# Nanobody variants against the Sakacin-A immunity factor

The target was the Sakacin-A immunity factor from Lactobacillaceae.

Target sequence: MKADYKKINSILTYTSTALKNPKIIKDKDLVVLLTIIQEEAKQNRIFYDYKRKFRPAVTRFTIDNNFEIPDCLVKLLSAVETPKAWSGFS

Starting nanobody, numbered sequentially along the chain: EVQLLESGGGLVQPGGSLRLSCAASGFTFADYAMSWVRQAPGKGPEWVSGIFPYVSLTYYADSVQGRFTISRDNSKNTLYLQMNSLRAEDTAVYYCARQSPEDGIYRLGVEYIASRGQGTLVTVSS

The predicted pose of the binder on its target:
């Protein structure tokens, strides 16, 4: 499959920013998912949210954070969301 | 200049439905978190629902959870609120609000409103 180097580089930037955020690093479940996404991006792979674990983690974090969400998490969620019309093509 | 134009309010029976729309102009709609805020007669403003940019992250006040659905169409610069199972206590003027981001953080709430429209009246009565 063609590598999406622009998206991969964005994911690397946003995961790095997120893992330096004091409020994010206190959320152990979110940190685990961010680390997985980052490590896959280092291998030129996108860890898509097919198992629907990242979106709920971001949702919970935002509620727990008084409805405040850093831009890097919004951008990461957008980058790893599965295509709406996904049919197995990659 | 920023403009927000709400529509779709009216008189409806309890249990009924309404769909509110908000036409946005004068800013890059797709880049902003947006909310619906309502103000019932004799009460302060109450945040109802919000949606973050770029993704379908939506949140609701407990009083409307499960009955109201917020959505946006960035190609039409339009925000929507689908209101189902309406109750008398939903009677209010409903405002479309642009939430003000600060230093790379998106926030929802009445405290973070940068702009709002004139509102559209929803009356739920027998």
């Amino acid at each position: 499959m063609k590598a999406d180097y622009k998206k991969i580089n964005s994911i690397l930037t946003y995961t790095s920013t997120a893992l330096k955020n004091p409020k994010i690093i206190k959320d152990k479940d979110l940190v685990v998912l961010l680390t997985i996404i980052q490590e896959e991006a280092k291998q030129n792979r996108i860890f898509y949210d097919y198992k629907r674990k990242f979106r709920p983690a971001v949702t919970r974090f935002t509620i727990d954070n008084n409805f405040e969400i850093p831009d890097c998490l919004v951008k990461l969620l957008s980058a790893v969301e599965t295509p709406k019309a996904w049919s197995g093509f990659s | 200049e920023v403009q927000l134009l709400e529509s779709g309010g009216g008189l409806v029976q309890p249990g009924g439905s309404l769909r509110l729309s908000c036409a946005a102009s004068g800013f890059t709609f797709a880049d902003y978190a947006m909310s619906w805020v309502r103000q019932a007669p004799g009460k302060g403003p109450e945040w109802v629902s919000g949606i973050f940019p770029y993704v379908s992250l939506t949140y609701y006040a407990d009083s409307v959870q499960g009955r109201f659905t917020i959505s946006r169409d960035n190609s039409k610069n339009t925000l929507y609120l689908q209101m189902n199972s309406l109750r008398a206590e939903d009677t209010a003027v409903y405002y479309c609000a642009r939430q003000s981001p600060e230093d790379g953080i998106y926030r929802l709430g009445v405290e973070y409103i940068a702009s709002r429209g004139q509102g559209t009246l929803v009356t739920v009565s027998s």

All structures and binding outcomes here were predicted, and none was checked by experiment.

## 1. Ser56 to Val

Mutating Ser56 to Val in the binder's CDR2 left computed binding about the same, so the starting design remained the baseline. Both residues hydrogen-bonded to target Arg55 through their backbone, a contact that did not need the serine hydroxyl.

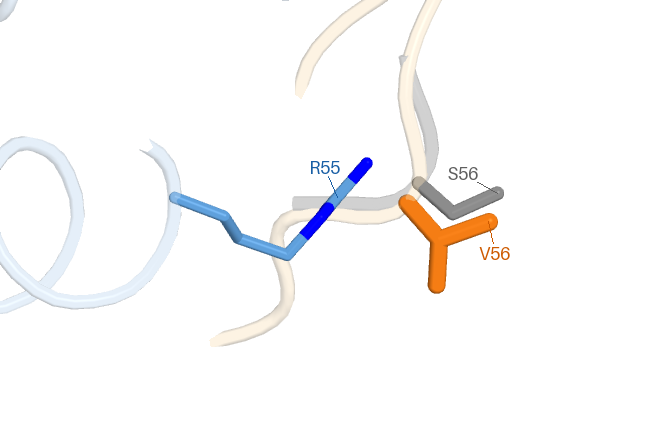
Ser56 to Val beside target Arg55, with the old side chain in gray, the new one in orange and the target residue in blue. Here and below, any dashes link polar atoms that lie close in one sampled model; the description keeps to bonds found in a majority of the models.

## 2. Ser56 to Asp

Ser56 to Asp was computed to be neutral and was not kept. The backbone hydrogen bond to target Arg55 persisted. Although aspartate can pair with arginine, no salt bridge appeared in the model.

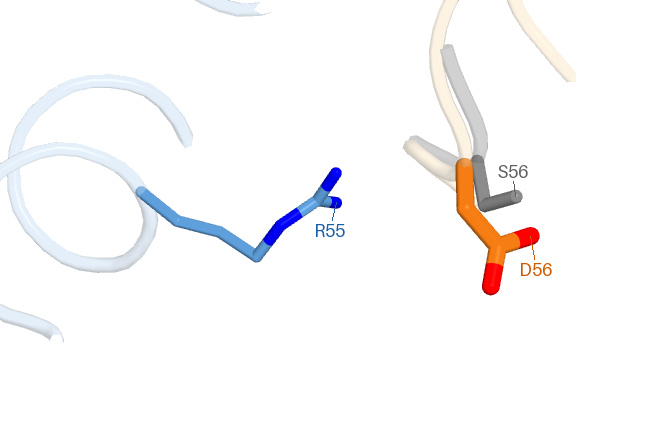
Ser56 to Asp, shown with target Arg55.

## 3. Tyr106 to Ser

In CDR3, Tyr106 to Ser made little difference to computed binding, and the baseline stood. Serine preserved the main-chain hydrogen bond with target Ile69 and the hydrogen bond to target Asp71. The ring's packing against those residues and target Val74 disappeared, as did a salt bridge between binder Arg107 and target Glu68. This suggested that the tyrosine ring offered little net benefit.

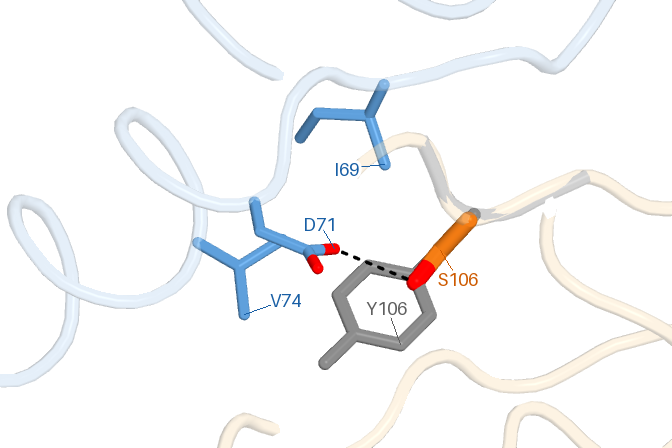
Tyr106 to Ser, shown with target Ile69, Asp71 and Val74.

## 4. Phe52 to Thr

Computed binding held level with Phe52 to Thr in CDR2, and the mutation was set aside. Phenylalanine had rested against target Thr62 and Ile69, whereas threonine only grazed Ile69. Binder Trp47 now met target Phe67, and binder Tyr59 gained a hydrogen bond to Thr62 and contact with Ile69. These gains may have offset both the missing ring and a lost hydrogen bond from binder Tyr106 to target Asp71.

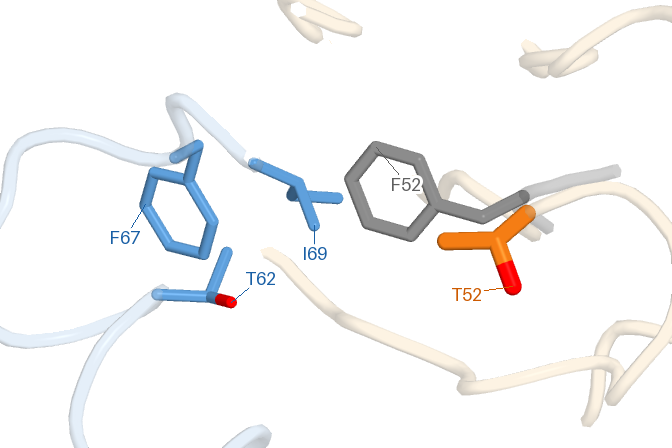
Phe52 to Thr, shown with target Thr62, Phe67 and Ile69.

## 5. Gly104 to Asn

Gly104 to Asn in CDR3 was computed to be unfavorable, so glycine stayed. Its backbone had formed a hydrogen bond with the backbone of target Asp71. The mutant could not be placed reliably on the target, which left no trustworthy contacts to explain the decline.

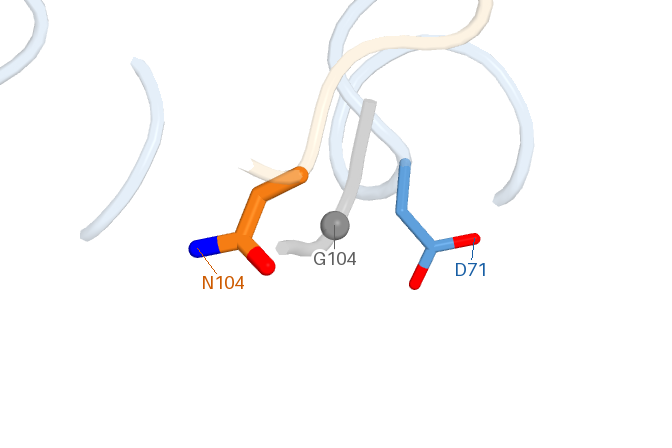
Gly104 to Asn, laid onto the earlier design's pose and shown with target Asp71.

## 6. Tyr106 to His

With Tyr106 to His, computed binding went up, and this design became the baseline. Histidine kept the main-chain bond with target Ile69 and still hydrogen-bonded to and lay against target Asp71. It gave up packing with Ile69 and target Val74, while neighboring binder Ile105 reached target Pro70. Since serine had brought no gain, smaller size alone was an unlikely explanation. A compact polar ring may have suited the acidic Asp71 better than either alternative.

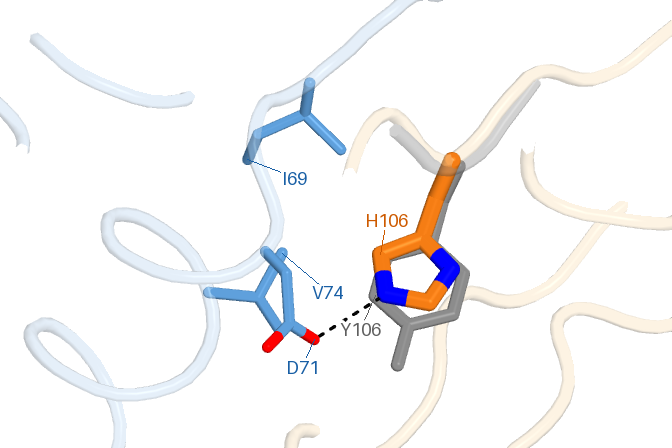
Tyr106 to His, shown with target Ile69, Asp71 and Val74.

## 7. Ile105 to Thr

The CDR3 mutation Ile105 to Thr was computed to be favorable and joined His106 in the baseline. Isoleucine had contacted Glu68 and Pro70 on the target's strand, and threonine contacted Glu68 and Ile69. Elsewhere, binder Leu57 met target Thr59, and binder Tyr59 hydrogen-bonded to that residue's backbone. Threonine retains a branched shape suited to strands while being more polar, which may have helped beside the charged Glu68.

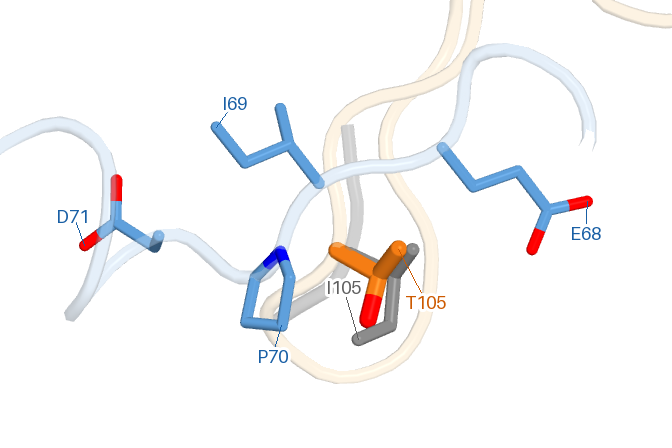
Ile105 to Thr, shown with target Glu68, Ile69, Pro70 and Asp71.

## 8. Tyr112 to Asn

Farther along CDR3, Tyr112 to Asn left computed binding essentially unchanged and was not adopted. Tyrosine had hydrogen-bonded to target Glu68, but asparagine made no lasting contact with the target. The backbone bond from binder Tyr54 to target Ser78 also went. In possible compensation, binder Arg107 formed a salt bridge with Glu68, and binder Leu57 gained contact with target Leu77.

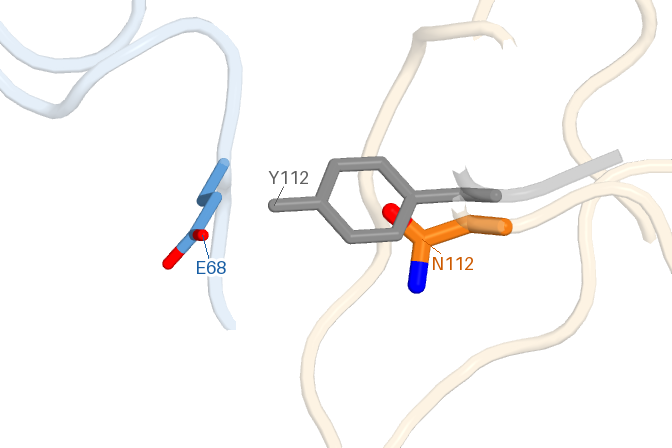
Tyr112 to Asn, shown with target Glu68.

## 9. Arg107 to His

Arg107 to His in CDR3 sent computed binding sharply down, and the baseline kept arginine. Both side chains lay against target Glu68, and histidine even added a hydrogen bond to it, so the contacts did not explain the loss. One possibility was that the long, positively charged arginine complemented this acidic site in a way that a mostly neutral histidine could not.

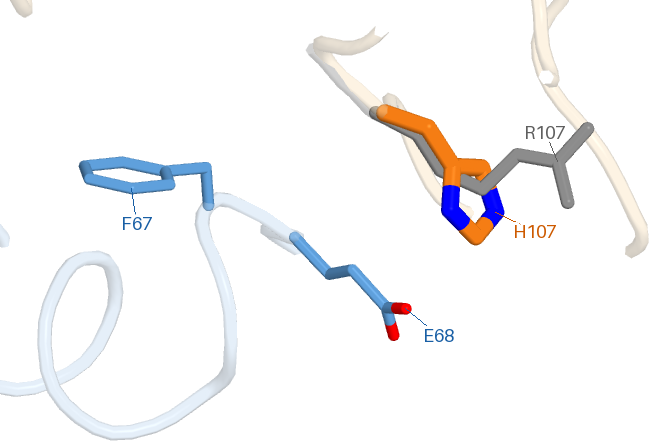
Arg107 to His, shown with target Phe67 and Glu68.

## 10. Tyr112 to His

Tyr112 to His raised computed binding and was carried forward alongside Thr105 and His106. The tyrosine hydrogen bond to target Glu68 gave way to only a glancing contact. The gain had no clear source at the interface, and simply removing tyrosine seemed insufficient, because asparagine had made no difference.

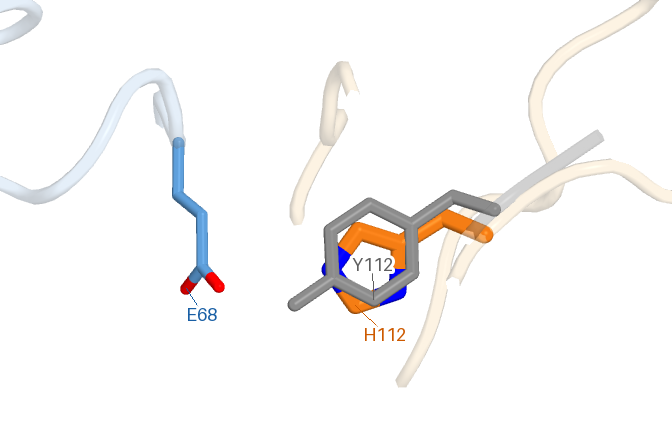
Tyr112 to His, shown with target Glu68.

## 11. His112 to Lys

The design with His112 to Lys was computed to be on a par with the baseline, which retained histidine. Lysine likewise only brushed target Glu68 and formed no salt bridge despite its charge. The benefit at this position therefore did not appear to require the histidine ring.

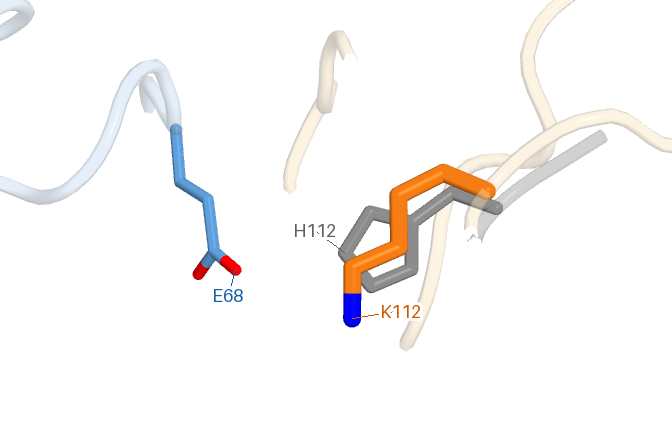
His112 to Lys, shown with target Glu68.

## 12. His106 to Tyr

His106 to Tyr, a return to the starting residue, was computed to be strongly unfavorable and was discarded. Tyrosine kept the hydrogen bonds to target Ile69 and Asp71 and again spread across Ile69, Asp71 and Val74. Binder Val55 also gained a backbone bond to target Arg55 and contact with target Val74. These added contacts did not account for the drop, but the direction agreed with design 6 in favoring histidine.

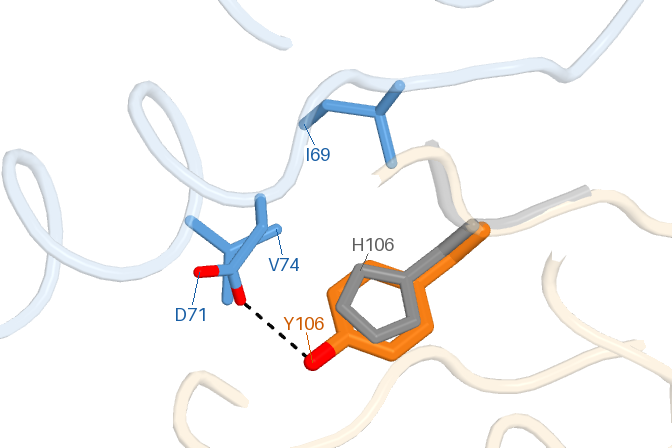
His106 to Tyr, shown with target Ile69, Asp71 and Val74.

## 13. Ser56 to Trp

After Ser56 to Trp, computed binding went down, and serine was retained. The backbone bond to target Arg55 survived, and the indole reached target Ser87. Given that smaller replacements had been tolerated, accommodating the bulky ring may have cost more than this contact returned.

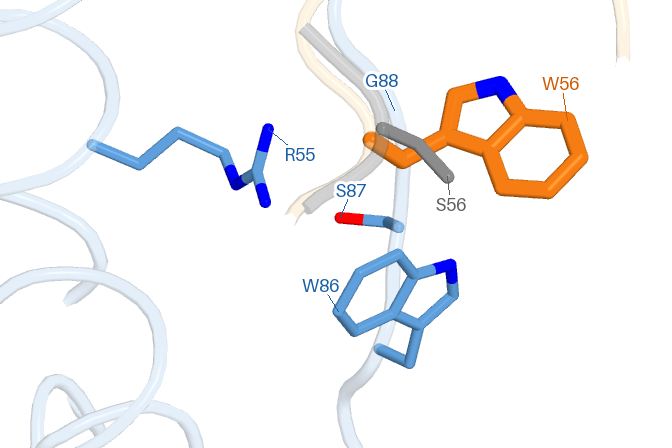
Ser56 to Trp, shown with target Arg55, Trp86, Ser87 and Gly88.

## 14. Ser56 to Asn

Ser56 to Asn had no appreciable effect on computed binding, leaving the baseline in place. Asparagine made the same backbone hydrogen bond to target Arg55 as serine. Together with valine and aspartate, it pointed to a position that worked through its main chain and accepted varied side chains of modest size.

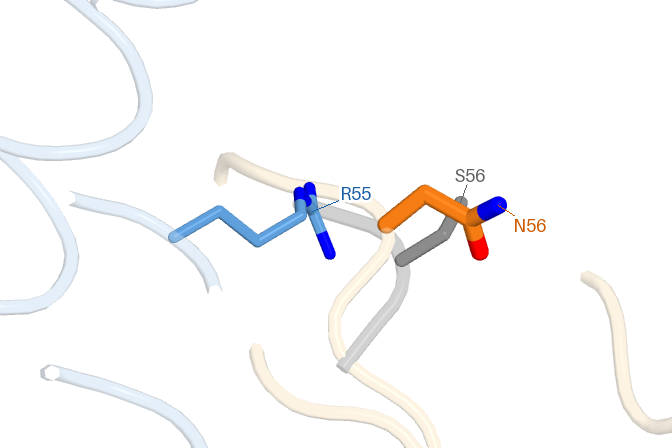
Ser56 to Asn, shown with target Arg55.

## 15. Gly104 to Arg

Gly104 to Arg was computed to be neutral and was not carried forward. Arginine maintained glycine's main-chain hydrogen bond with target Asp71 without adding a salt bridge. Its tolerance argued against a simple lack of room as the reason for the asparagine result, although the two were tried on different baselines.

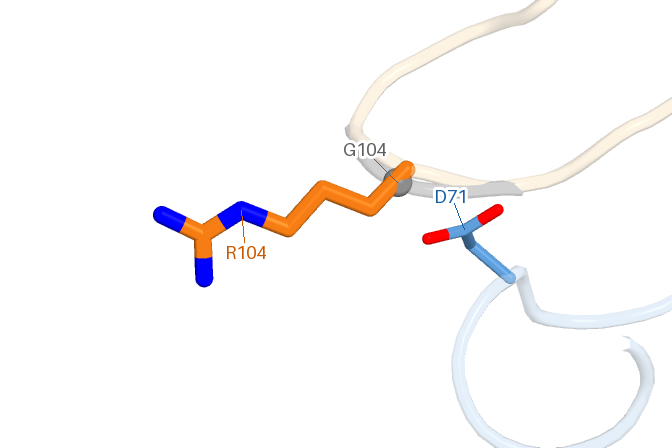
Gly104 to Arg, shown with target Asp71.

## 16. Leu57 to Phe

With Leu57 to Phe in CDR2, computed binding fell steeply, and leucine stayed. Leucine had contacted target Leu77, while phenylalanine touched target Arg55, Val58, Thr59 and Ile69 as well. Binder Val55 gained contact with target Val74, and binder Arg107 formed a salt bridge with target Glu68. The rigid ring may have crowded this largely helical surface, though the contacts alone did not show why it fared so poorly.

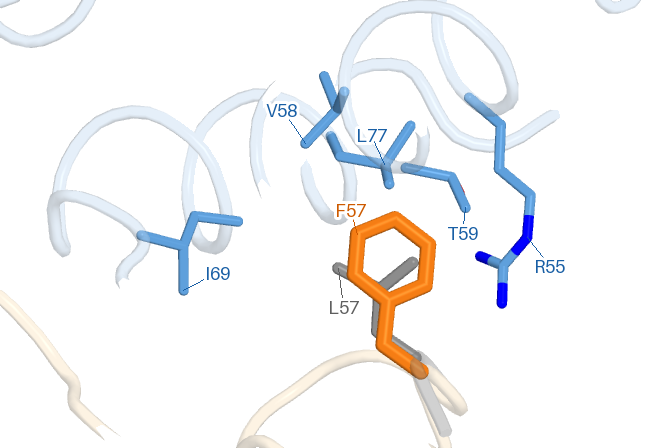
Leu57 to Phe, shown with target Arg55, Val58, Thr59, Ile69 and Leu77.

## The best design and what the target favors

Design 10 was the best overall, combining Ile105 to Thr, Tyr106 to His and Tyr112 to His. Its computed binding was far better than that of the start, and its interface was predicted with confidence.

Final sequence: EVQLLESGGGLVQPGGSLRLSCAASGFTFADYAMSWVRQAPGKGPEWVSGIFPYVSLTYYADSVQGRFTISRDNSKNTLYLQMNSLRAEDTAVYYCARQSPEDGTHRLGVEHIASRGQGTLVTVSS

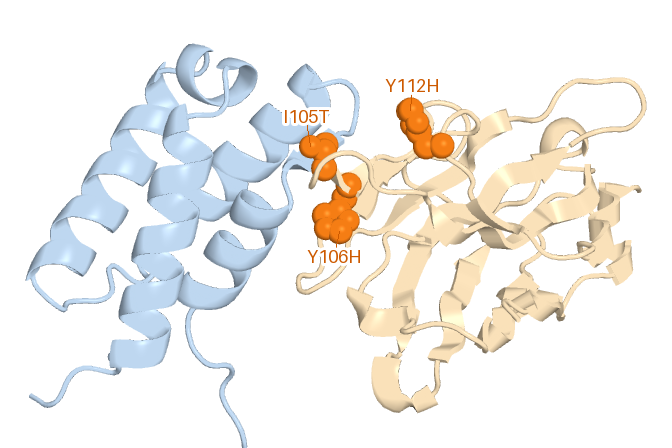
The final complex, with the target in pale blue, the binder in pale orange and the side chains that differ from the start as orange spheres.

The predictions favored a CDR3 paired with the target's strand region, with main-chain hydrogen bonds from binder Gly104, His106 and Leu108 to target Asp71, Ile69 and Phe67, respectively. Around the acidic target residues Glu68 and Asp71, they preferred a binder with small, polar threonine at 105, compact histidine at 106 and arginine at 107. Histidine or lysine served at 112 with little direct contact.

CDR2 supplied much of the modelled packing through aromatic and aliphatic side chains. Binder Phe52 and Tyr59 covered the area around target Thr62, while binder Tyr54, Val55 and Leu57 lay along the target helix from Val74 to Ser78. Threonine was tolerated at binder position 52, and a modest side chain sufficed at 56, whose backbone held target Arg55.

The predictions weighed most heavily against Phe57, His107 and a return to Tyr106 in the binder, and also disfavored Trp56 and Asn104. Several of these added contacts, so touching more of the target was a poor guide to computed binding.